# Mutating an antibody Fv against an anti-sigma factor antagonist

This site on an anti-sigma factor antagonist from Pseudomonadota poses a mixed chemical problem. A binder must cover a largely helical patch of nonpolar side chains while accommodating the polar and charged groups around it, which are costly to strip of water unless they gain a partner.

Target sequence: MKHETKIDGTTVIVTFSGEIDLEHSPKAREVLLDGLDKGRSMIVDMSGVNVIDSSGVASLLEAFQLARNKGMDFYIAAITDPVFRVFKLARLETVFDIVDSVADGMDKV

Starting Fv: VH: QVQLVQSGAEVKKPGESLKISCKGSGYNFASYNIGWVRQKPGKGLEWVGIIFILVGFTRYSPSFQGLVTFSADKSSSTAYLQWSSLQASDTAIYYCARLGDGDRSDVLEVWGQGTTVTVSS VL: QSVLTQPPSASGTPGQRVTISCSGGSSKLAGKKVNWYQQLPATAPKLLIYNNNQRPSGVSDRFSGSKSGTSASLAISGLQSVDEADYFCAAGDKQIDPVLFGGGTKLTVL

Predicted structure:
């Protein structure tokens, strides 16, 4: 799994690529939680993520929950079909705010 | 038909542990989430929290954080609520309820019959 | 303490129309969907109205819901003795957020 954090104004853009699974979810969690301290909103770019499991989903949910507790906007951007199928099975498409692109997310923050 | 059937009434003493169950049937259990609601004698409904069944993620109302634990067994289609150390103030009826999806995602669509928990010295 | 405000009681005679209010003050209901639950004596609550004004299958059309800005209302027309119950409003958004309940209204049919 690769990750990158970028700050655009008050918005933190976290980009992941590869797999967010049991092996990599601790690092994904760390990156997300650290990012929440660096801005007033977060966009998680998932365009490069082709595999996610329950541990990866748990990391995203924890970050989302903390963002809401802080009053921060939190968007999942550019989700891939395999990841979206996992989200649908867990009903997470009704929980997360999902946008087509980082640009669309930036328009909303 | 979609049903949630809860375990029977419990009489306990302060300090004892307890685990109560909520068995779902008539639907794909892992595809929907379970909320827990408390009702103290003569009082209204209080949100305890939610378990996301497929992924095992839990979220508790602040007043219940650290006091209860949710779990689920997907193979038996059963969700659980447990206490490690009951207090008299835990005396109440506890309901499980299935949340909906889509435009009904905030709706407690189906309720269990409730489990009465009595904690007394 | 309940987050949403309901009158603690309401009453009517058979055949009348009764309304039960639900208020979140200035902000608690804004942008949220309101659901209503009926709790008959010594039974579990059950869904009565969802998404402000929608009836699930099997609920009589004597029950209707509405929402206007910061308040919501449940109306029961053609009141019957079997309508004697507690009625709770609730509001939610994302599943990860707590469900906000009203304190409940005990409806008595005289």
């Amino acid at each position: 799994m690769k990750h990158e954090t970028k700050i655009d104004g008050t918005t933190v853009i976290v980009t992941f690529s590869g797999e967010i699974d049991l092996e990599h979810s601790p690092k994904a969690r760390e990156v997300l939680l650290d990012g929440l301290d660096k801005g007033r909103s977060m966009i998680v770019d998932m365009s490069g993520v082709n595999v996610i499991d329950s541990s990866g989903v748990a990391s995203l949910l924890e970050a989302f929950q903390l963002a809401r507790n802080k009053g921060m906007d939190f968007y999942i951007a550019a989700i891939t079909d395999p990841v979206f199928r996992v989200f649908k099975l867990a009903r997470l498409e009704t929980v997360f705010d999902i946008v087509d692109s980082v640009a669309d997310g930036m328009d909303k923050v | 038909q979609v049903q949630l059937v809860q375990s029977g009434a419990e009489v306990k003493k302060p300090g004892e542990s307890l685990k109560i169950s909520c068995k779902g049937s008539g639907y794909n259990f892992a595809s929907y989430n379970i909320g827990w609601v408390r009702q103290k004698p003569g009082k209204g409904l209080e949100w305890v929290g939610i378990i996301f069944i497929l992924v095992g993620f839990t979220r508790y109302s602040p007043s219940f954080q650290g006091l209860v634990t949710f779990s689920a067994d997907k193979s038996s289609s059963t969700a659980y609520l447990q206490w490690s150390s009951l207090q008299a103030s835990d005396t109440a009826i506890y309901y499980c309820a299935r949340l909906g999806d889509g435009d009904r995602s905030d709706v407690l669509e189906v309720w269990g019959q409730g489990t009465t928990v009595t904690v007394s010295s | 303490q309940s987050v949403l405000t309901q009158p603690p009681s309401a009453s009517g005679t058979p055949g009348q129309r009764v309304t039960i209010s639900c208020s979140g003050g200035s902000s608690k209901l804004a942008g949220k969907k309101v659901n209503w639950y009926q709790q008959l004596p010594a039974t579990a609550p059950k869904l009565l109205i969802y998404n402000n004004n929608q009836r699930p299958s099997g609920v009589s059309d004597r029950f209707s819901g509405s929402k206007s800005g910061t308040s919501a209302s449940l109306a029961i027309s053609g009141l019957q003795s079997v309508d004697e119950a507690d009625y709770f409003c609730a509001a939610g958004d994302k599943q990860i957020d707590p469900v906000l309940f009203g304190g409940g209204t005990k409806l008595t049919v005289l």

All structures and binding outcomes described here come from computational prediction, not from experiment. Residues are numbered sequentially along each chain, without an antibody numbering scheme. Binder residues are marked heavy or light.

At the start, heavy CDR-H2 covers the nonpolar patch, including target Val57, Leu61, Leu89, Leu92 and Val95. CDR-H1 and CDR-H3 meet Arg91 in a target loop, while light CDR-L3 faces target Phe64, Gln65 and Arg68. Each round mutates the working design, the highest-ranked sequence so far, and is compared with it.

## 1. Heavy D101P + light D93N

Heavy D101P + light D93N is predicted to impair binding, and both mutations are dropped. Heavy Asp101 in CDR-H3 forms a salt bridge with target Arg91, and light Asp93 in CDR-L3 forms one with target Arg68. Neither replacement is charged, and proline also restricts the backbone. The variant has no reliable pose, and the effects cannot be separated.

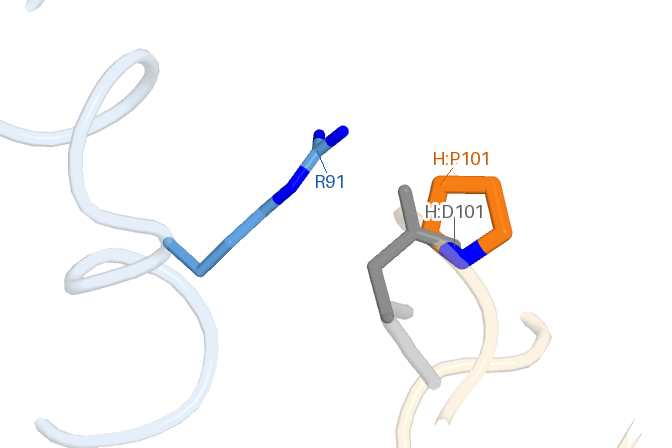
Heavy D101P near target Arg91, with the old side chain in gray, the new one in orange and the target in blue. Each close-up shows one of several predicted models, with close polar atoms joined by dashes; some don't hold up in repeat predictions, and the text doesn't count them.

## 2. Heavy D101P + light A30G

With heavy D101P + light A30G, the design ranks lower. Light Ala30 in CDR-L1 has no consistent contact with the target, whereas heavy Asp101 pairs with target Arg91. Proline, shared with round 1, is the likelier cause, although glycine could loosen CDR-L1. The variant's placement is uncertain.

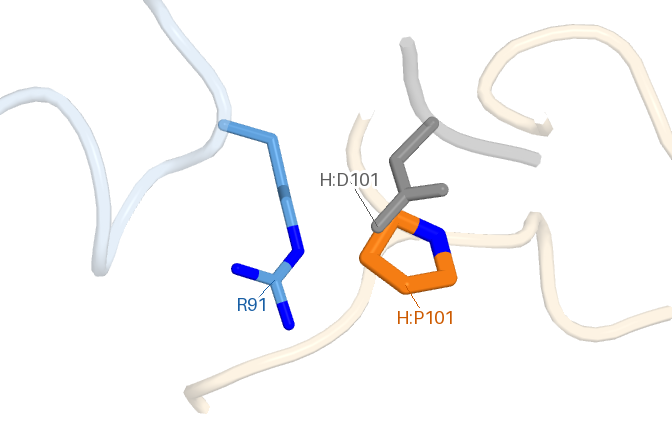
Heavy D101P beside target Arg91.

## 3. Heavy V55I + heavy R59K

Heavy V55I + heavy R59K leaves predicted binding essentially unchanged and is not adopted. In CDR-H2, heavy Ile55 keeps valine's contact with target Ser54 but loses target Val57. Heavy Lys59 only grazes target Gln65, where arginine hydrogen-bonds to target Gln65 and Asn69. Those hydrogen bonds appear to bring little net benefit.

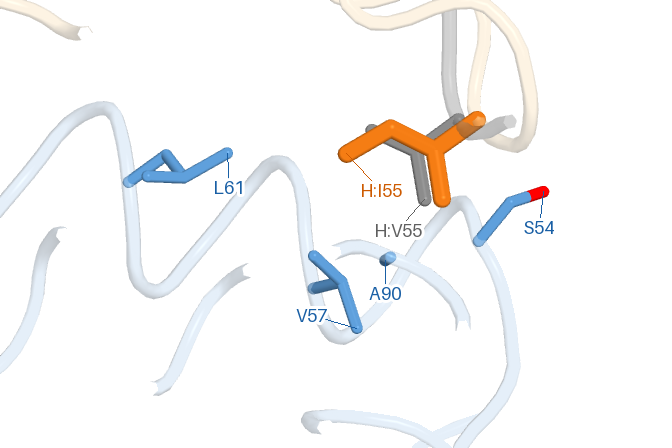
Heavy V55I with target Ser54, Val57, Leu61 and Ala90.

## 4. Heavy D101T

On its own, heavy D101T is predicted to impair binding. Threonine cannot reproduce the salt bridge to target Arg91, and its branched side chain may suit CDR-H3 poorly. The position evidently matters, but without a dependable pose it is unclear whether charge or loop shape is responsible.

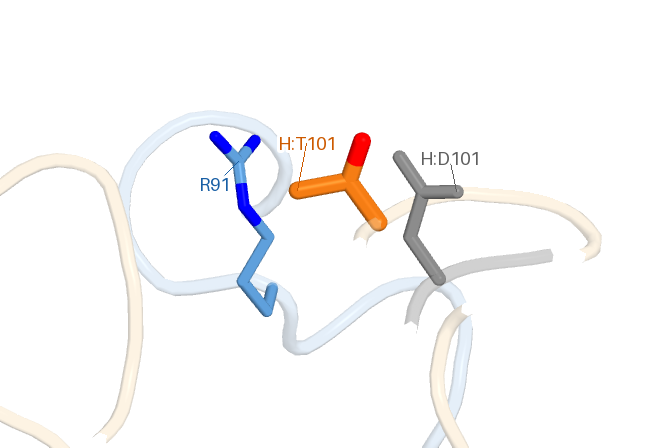
Heavy D101T next to target Arg91.

## 5. Heavy S31W

The heavy S31W variant ranks lower. Heavy Ser31 in CDR-H1 hydrogen-bonds to target Arg91 through the backbone, an interaction that tryptophan could in principle keep. The large, rigid indole may be hard to fit beside the target loop, though the variant is placed too uncertainly to confirm this.

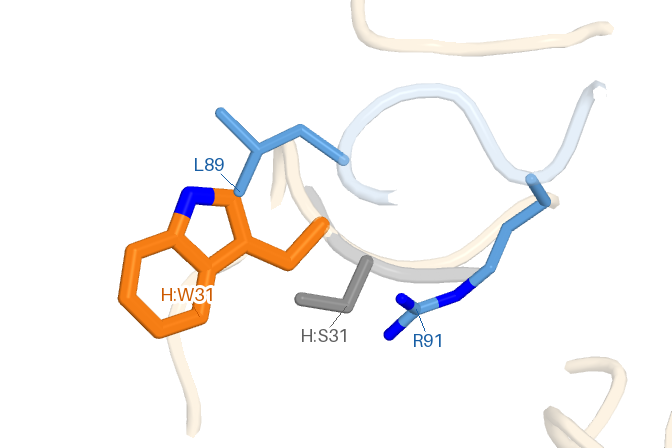
Heavy S31W with target Leu89 and Arg91.

## 6. Heavy F52L + heavy F57N

Heavy F52L + heavy F57N is predicted to impair binding severely. Heavy Phe52 rests against target Leu92 and Val95, and heavy Phe57 lies along target Ala58, Leu61 and Glu62. Removing both CDR-H2 rings reduces nonpolar cover and puts a polar amide where target Leu61 was contacted. That may explain why no credible pose emerges.

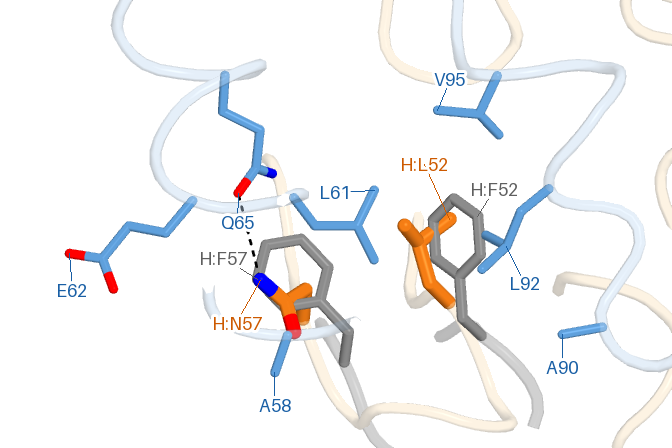
Heavy F57N + heavy F52L with target Ala58, Leu61, Glu62, Leu92 and Val95.

## 7. Heavy L54K + heavy F57P

After heavy L54K + heavy F57P, the design ranks far lower. Heavy Leu54 covers target Leu89 and Ala90, a nonpolar spot poorly suited to a charged lysine. Proline removes the heavy Phe57 ring from target Leu61 and may distort CDR-H2. Either could account for the result, and the binder's position is unresolved.

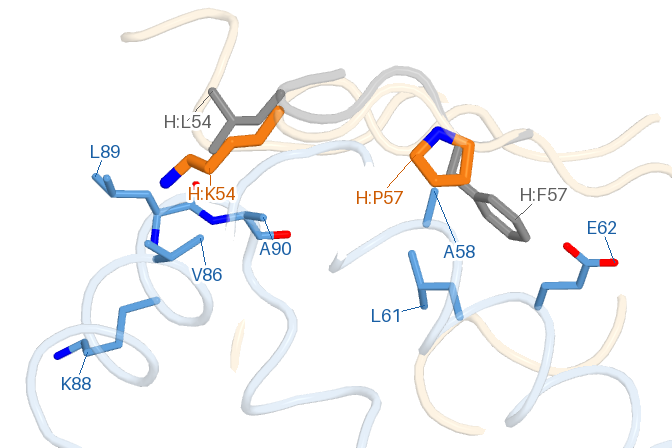
Heavy F57P + heavy L54K, laid onto the earlier pose, with target Ala58, Leu61, Leu89 and Ala90.

## 8. Heavy F52I

Heavy F52I ranks about level with the working design, which stays as it is. Heavy Ile52 keeps target Leu92 and trades target Val95 for Leu61. Elsewhere, light Lys94 loses its hydrogen bond to the target Val95 backbone, and heavy Arg59 comes close to the similarly charged target Arg68. Heavy position 52 seems to need nonpolar bulk more than an aromatic ring.

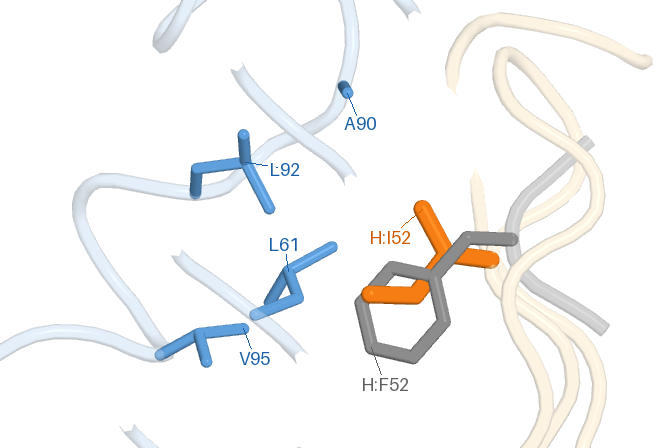
Heavy F52I among target Leu61, Ala90, Leu92 and Val95.

## 9. Heavy F57Y + light D97G

A large loss of binding is predicted for heavy F57Y + light D97G. Tyrosine adds a hydroxyl to the ring lying over target Ala58 and Leu61. Glycine removes the salt bridge from light Asp97 to target Arg68 and may make CDR-L3 more flexible. No trustworthy pose results, and neither mutation can be singled out.

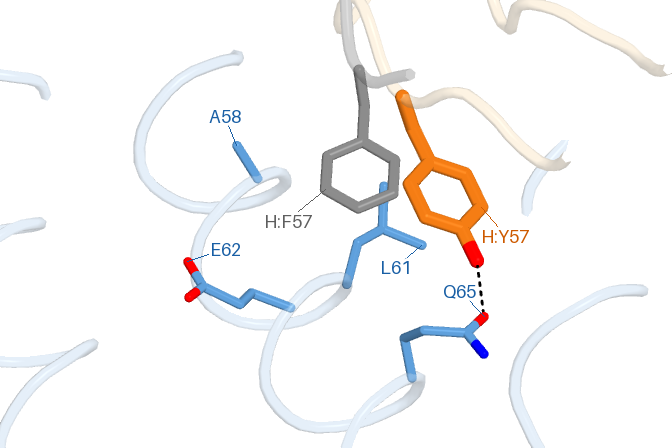
Heavy F57Y with target Ala58, Leu61, Glu62 and Gln65.

## 10. Heavy R59N + light D97E

Heavy R59N + light D97E is predicted to improve binding and becomes the working design. Heavy Asn59 keeps a hydrogen bond to target Gln65, though not to Asn69. Light Glu97 retains the salt bridge with target Arg68, and both it and light Ile96 now lie against that arginine. Heavy Phe52 shifts from target Val95 to Leu61. Removing a positive charge near target Arg68 may help, but this round does not separate the mutations.

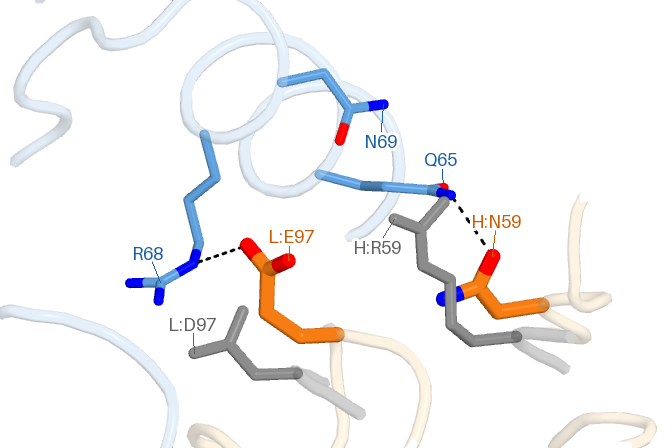
Heavy R59N + light D97E with target Gln65, Arg68 and Asn69.

## 11. Heavy F57M + heavy D101G

Predicted binding holds steady with heavy F57M + heavy D101G, and the pair is not kept. The pose shifts: heavy Met57 retains target Leu61 and reaches Val95 in place of Glu62 and Gln65. Heavy Gly101 only brushes target Arg91, which heavy Phe52 now contacts. The salt bridge at heavy position 101 is therefore dispensable here, perhaps because glycine and flexible methionine permit a different fit.

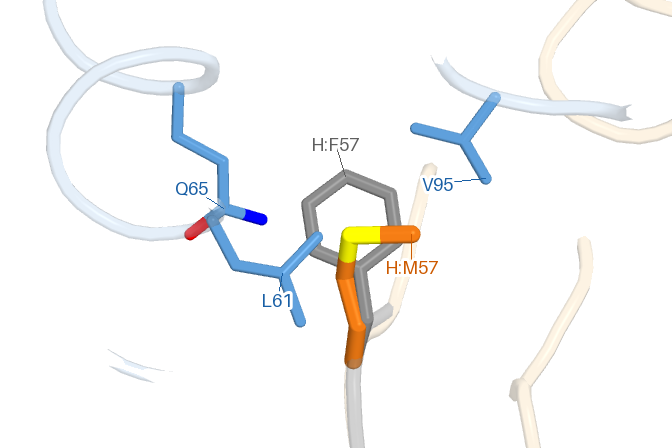
Heavy F57M with target Leu61, Gln65 and Val95, the old binder laid onto the new pose.

## 12. Heavy D101V + light I96F

The variant carrying heavy D101V + light I96F ranks much lower. Valine removes the salt bridge to target Arg91 and is branched like the threonine of round 4. Light Ile96 fits against target Phe64, Gln65 and Arg68, where phenylalanine may be too bulky. Both explanations remain tentative, since the variant cannot be placed reliably.

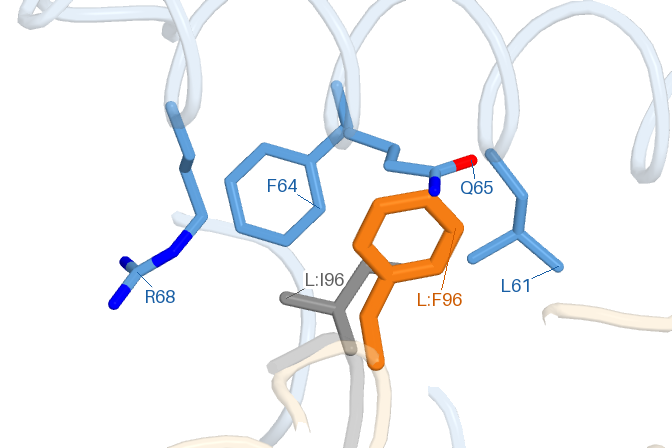
Light I96F, laid onto the earlier pose, with target Leu61, Phe64, Gln65 and Arg68.

## 13. Heavy Y32D + heavy F57I

Heavy Y32D + heavy F57I is predicted to impair binding. Heavy Asp32 in CDR-H1 forms a salt bridge with target Arg91, which tyrosine contacts only lightly. Heavy Ile57 covers target Ala58 and Leu61 but gives up Glu62 and Gln65. Heavy Asn59 loses its hydrogen bond to target Gln65, heavy Thr58 gains a backbone one, and light Ile96 leaves target Phe64. The new ion pair apparently does not offset the altered packing.

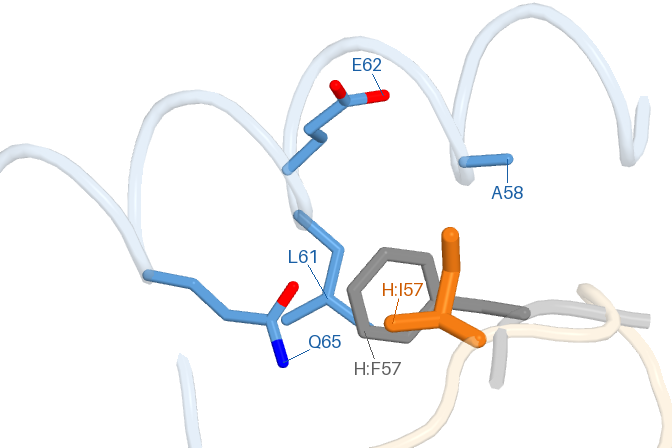
Heavy F57I with target Ala58, Leu61, Glu62 and Gln65.

## 14. Light E97D

Light E97D, which restores the starting residue, ranks higher and is carried forward. Both acids lie against target Arg68 and form a salt bridge with it. With the shorter aspartate, light Lys94 also contacts that arginine, suggesting a closer fit for CDR-L3. The working design now differs from the start only by heavy R59N, which points to that mutation as the source of the gain in round 10.

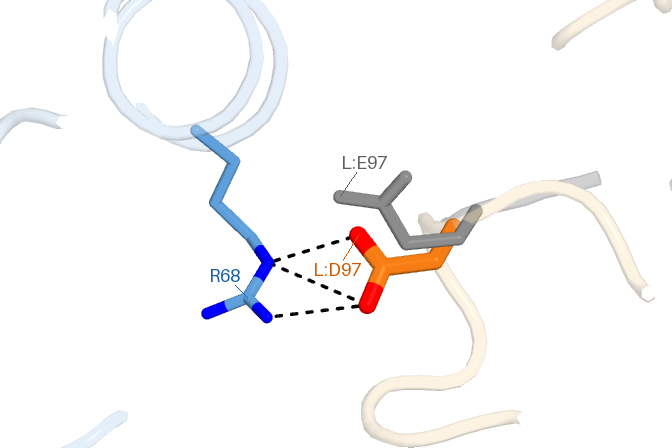
Light E97D beside target Arg68.

## 15. Heavy S31D + light D97A

For heavy S31D + light D97A, predicted binding is sharply impaired. Heavy Asp31 gains a salt bridge with target Arg91, while heavy Tyr32 loses contact there. Light Ala97 no longer engages the target, and light Lys94 stops resting on target Phe64 and Arg68, although its positive charge sits near the arginine. As in round 9, losing the light-chain acid is a plausible cause, but it is not tested alone.

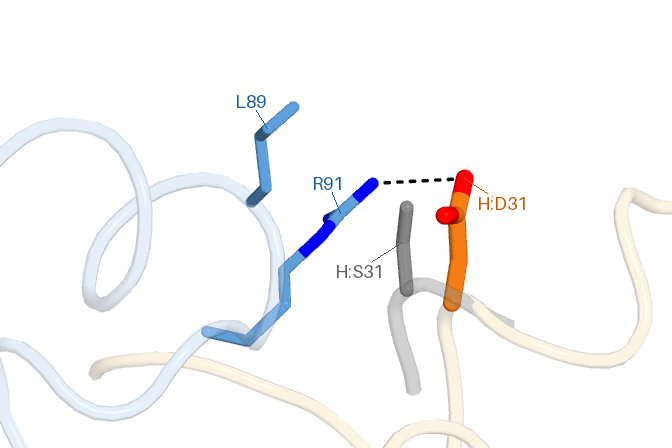
Heavy S31D with target Leu89 and Arg91.

## 16. Heavy G102D + light K94L

Heavy G102D + light K94L ranks far below the working design. Light Lys94 lies against target Phe64 and Arg68, hydrogen-bonds to the target Val95 backbone and forms a salt bridge with target Asp97. Leucine's side chain can supply neither polar interaction. Heavy Gly102 just skims target Thr94, and aspartate there could crowd or reshape CDR-H3. The variant yields no well-defined pose to distinguish these effects.

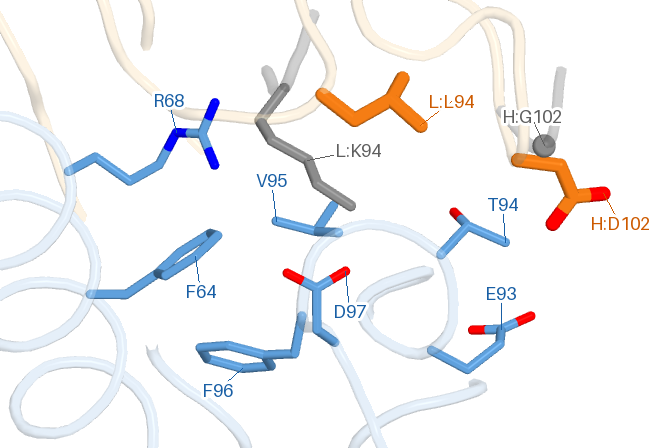
Light K94L + heavy G102D, laid onto the earlier pose, with target Phe64, Arg68, Thr94, Val95 and Asp97.

## 17. Heavy S31Q + heavy L54F

Binding is predicted to improve with heavy S31Q + heavy L54F, and both join the working design. Heavy Gln31 lies against target Arg91 and hydrogen-bonds to it, where serine offers only a backbone bond. Heavy Phe54 covers target Leu89 and Ala90 as leucine does, but with a broader surface. Heavy Phe52 regains target Val95, while light Asp97 keeps its salt bridge to target Arg68 with less packing. Either mutation, or both, could supply the gain.

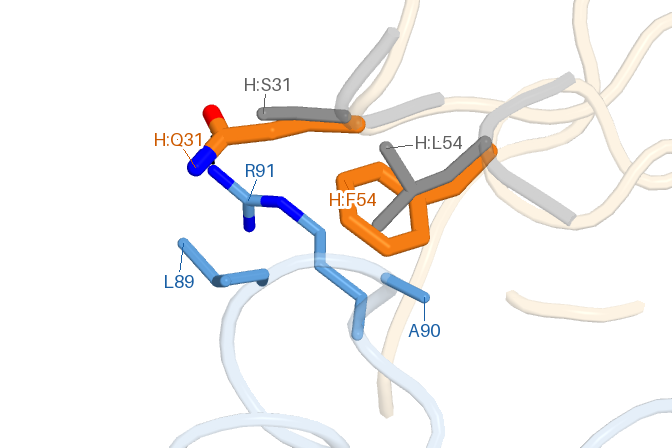
Heavy S31Q + heavy L54F with target Leu89, Ala90 and Arg91.

## 18. Heavy N59R

Heavy N59R, a return to the starting residue, ranks far lower and is rejected. Arginine adds a hydrogen bond to target Gln65, which asparagine now simply rests against, while heavy Gln31 loses its hydrogen bond to target Arg91. These contacts hardly explain so large a drop. A long cation near target Arg68 may be unfavorable, consistent with lysine offering no gain in round 3.

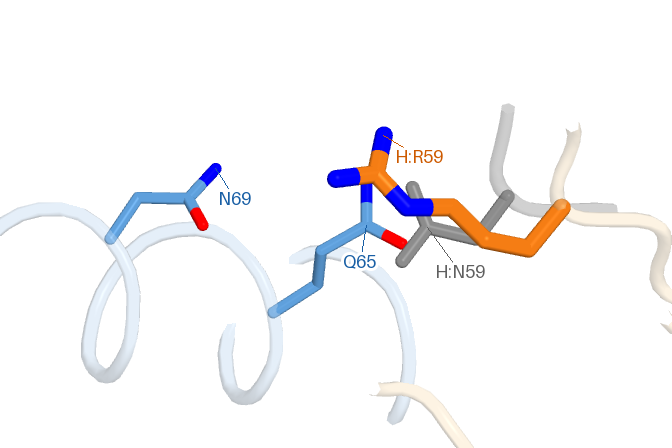
Heavy N59R with target Gln65 and Asn69.

## The final design and what the target favors

The best design is that of round 17, carrying heavy S31Q + heavy L54F + heavy R59N. It ranks far higher than the start, and its interface is predicted with confidence.

Final Fv: VH: QVQLVQSGAEVKKPGESLKISCKGSGYNFAQYNIGWVRQKPGKGLEWVGIIFIFVGFTNYSPSFQGLVTFSADKSSSTAYLQWSSLQASDTAIYYCARLGDGDRSDVLEVWGQGTTVTVSS VL: QSVLTQPPSASGTPGQRVTISCSGGSSKLAGKKVNWYQQLPATAPKLLIYNNNQRPSGVSDRFSGSKSGTSASLAISGLQSVDEADYFCAAGDKQIDPVLFGGGTKLTVL

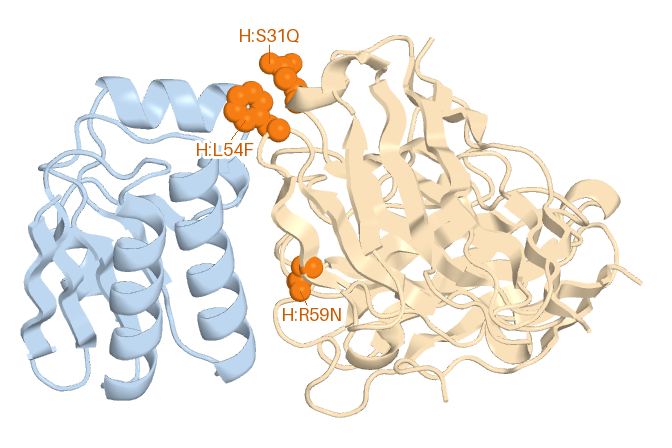
The final complex, with the target in pale blue, the binder in pale orange and side chains that differ from the start as orange spheres.

The predictions favor nonpolar cover from CDR-H2: phenylalanines at heavy 52, 54 and 57 and valine at heavy 55, spanning target Val57, Leu61, Leu89, Ala90, Leu92 and Val95. Isoleucine is tolerated at heavy 52. Beside target Gln65, heavy 59 does better with short, neutral asparagine than with arginine.

Around target Arg68, they favor aspartates at light 93 and 97, with isoleucine at light 96 and a lysine at light 94 that reaches target Asp97. At target Arg91, they favor heavy Gln31, Tyr32 and Asp101, although glycine at heavy 101 is tolerated alongside heavy Met57.

The predictions argue against tryptophan at heavy 31 and threonine at heavy 101. On the weaker evidence of paired mutations, they also disfavor proline or valine at heavy 101, polar residues or proline on the nonpolar patch, and removal of the CDR-L3 charges. An added salt bridge or hydrogen bond does not by itself mean better predicted binding at this site.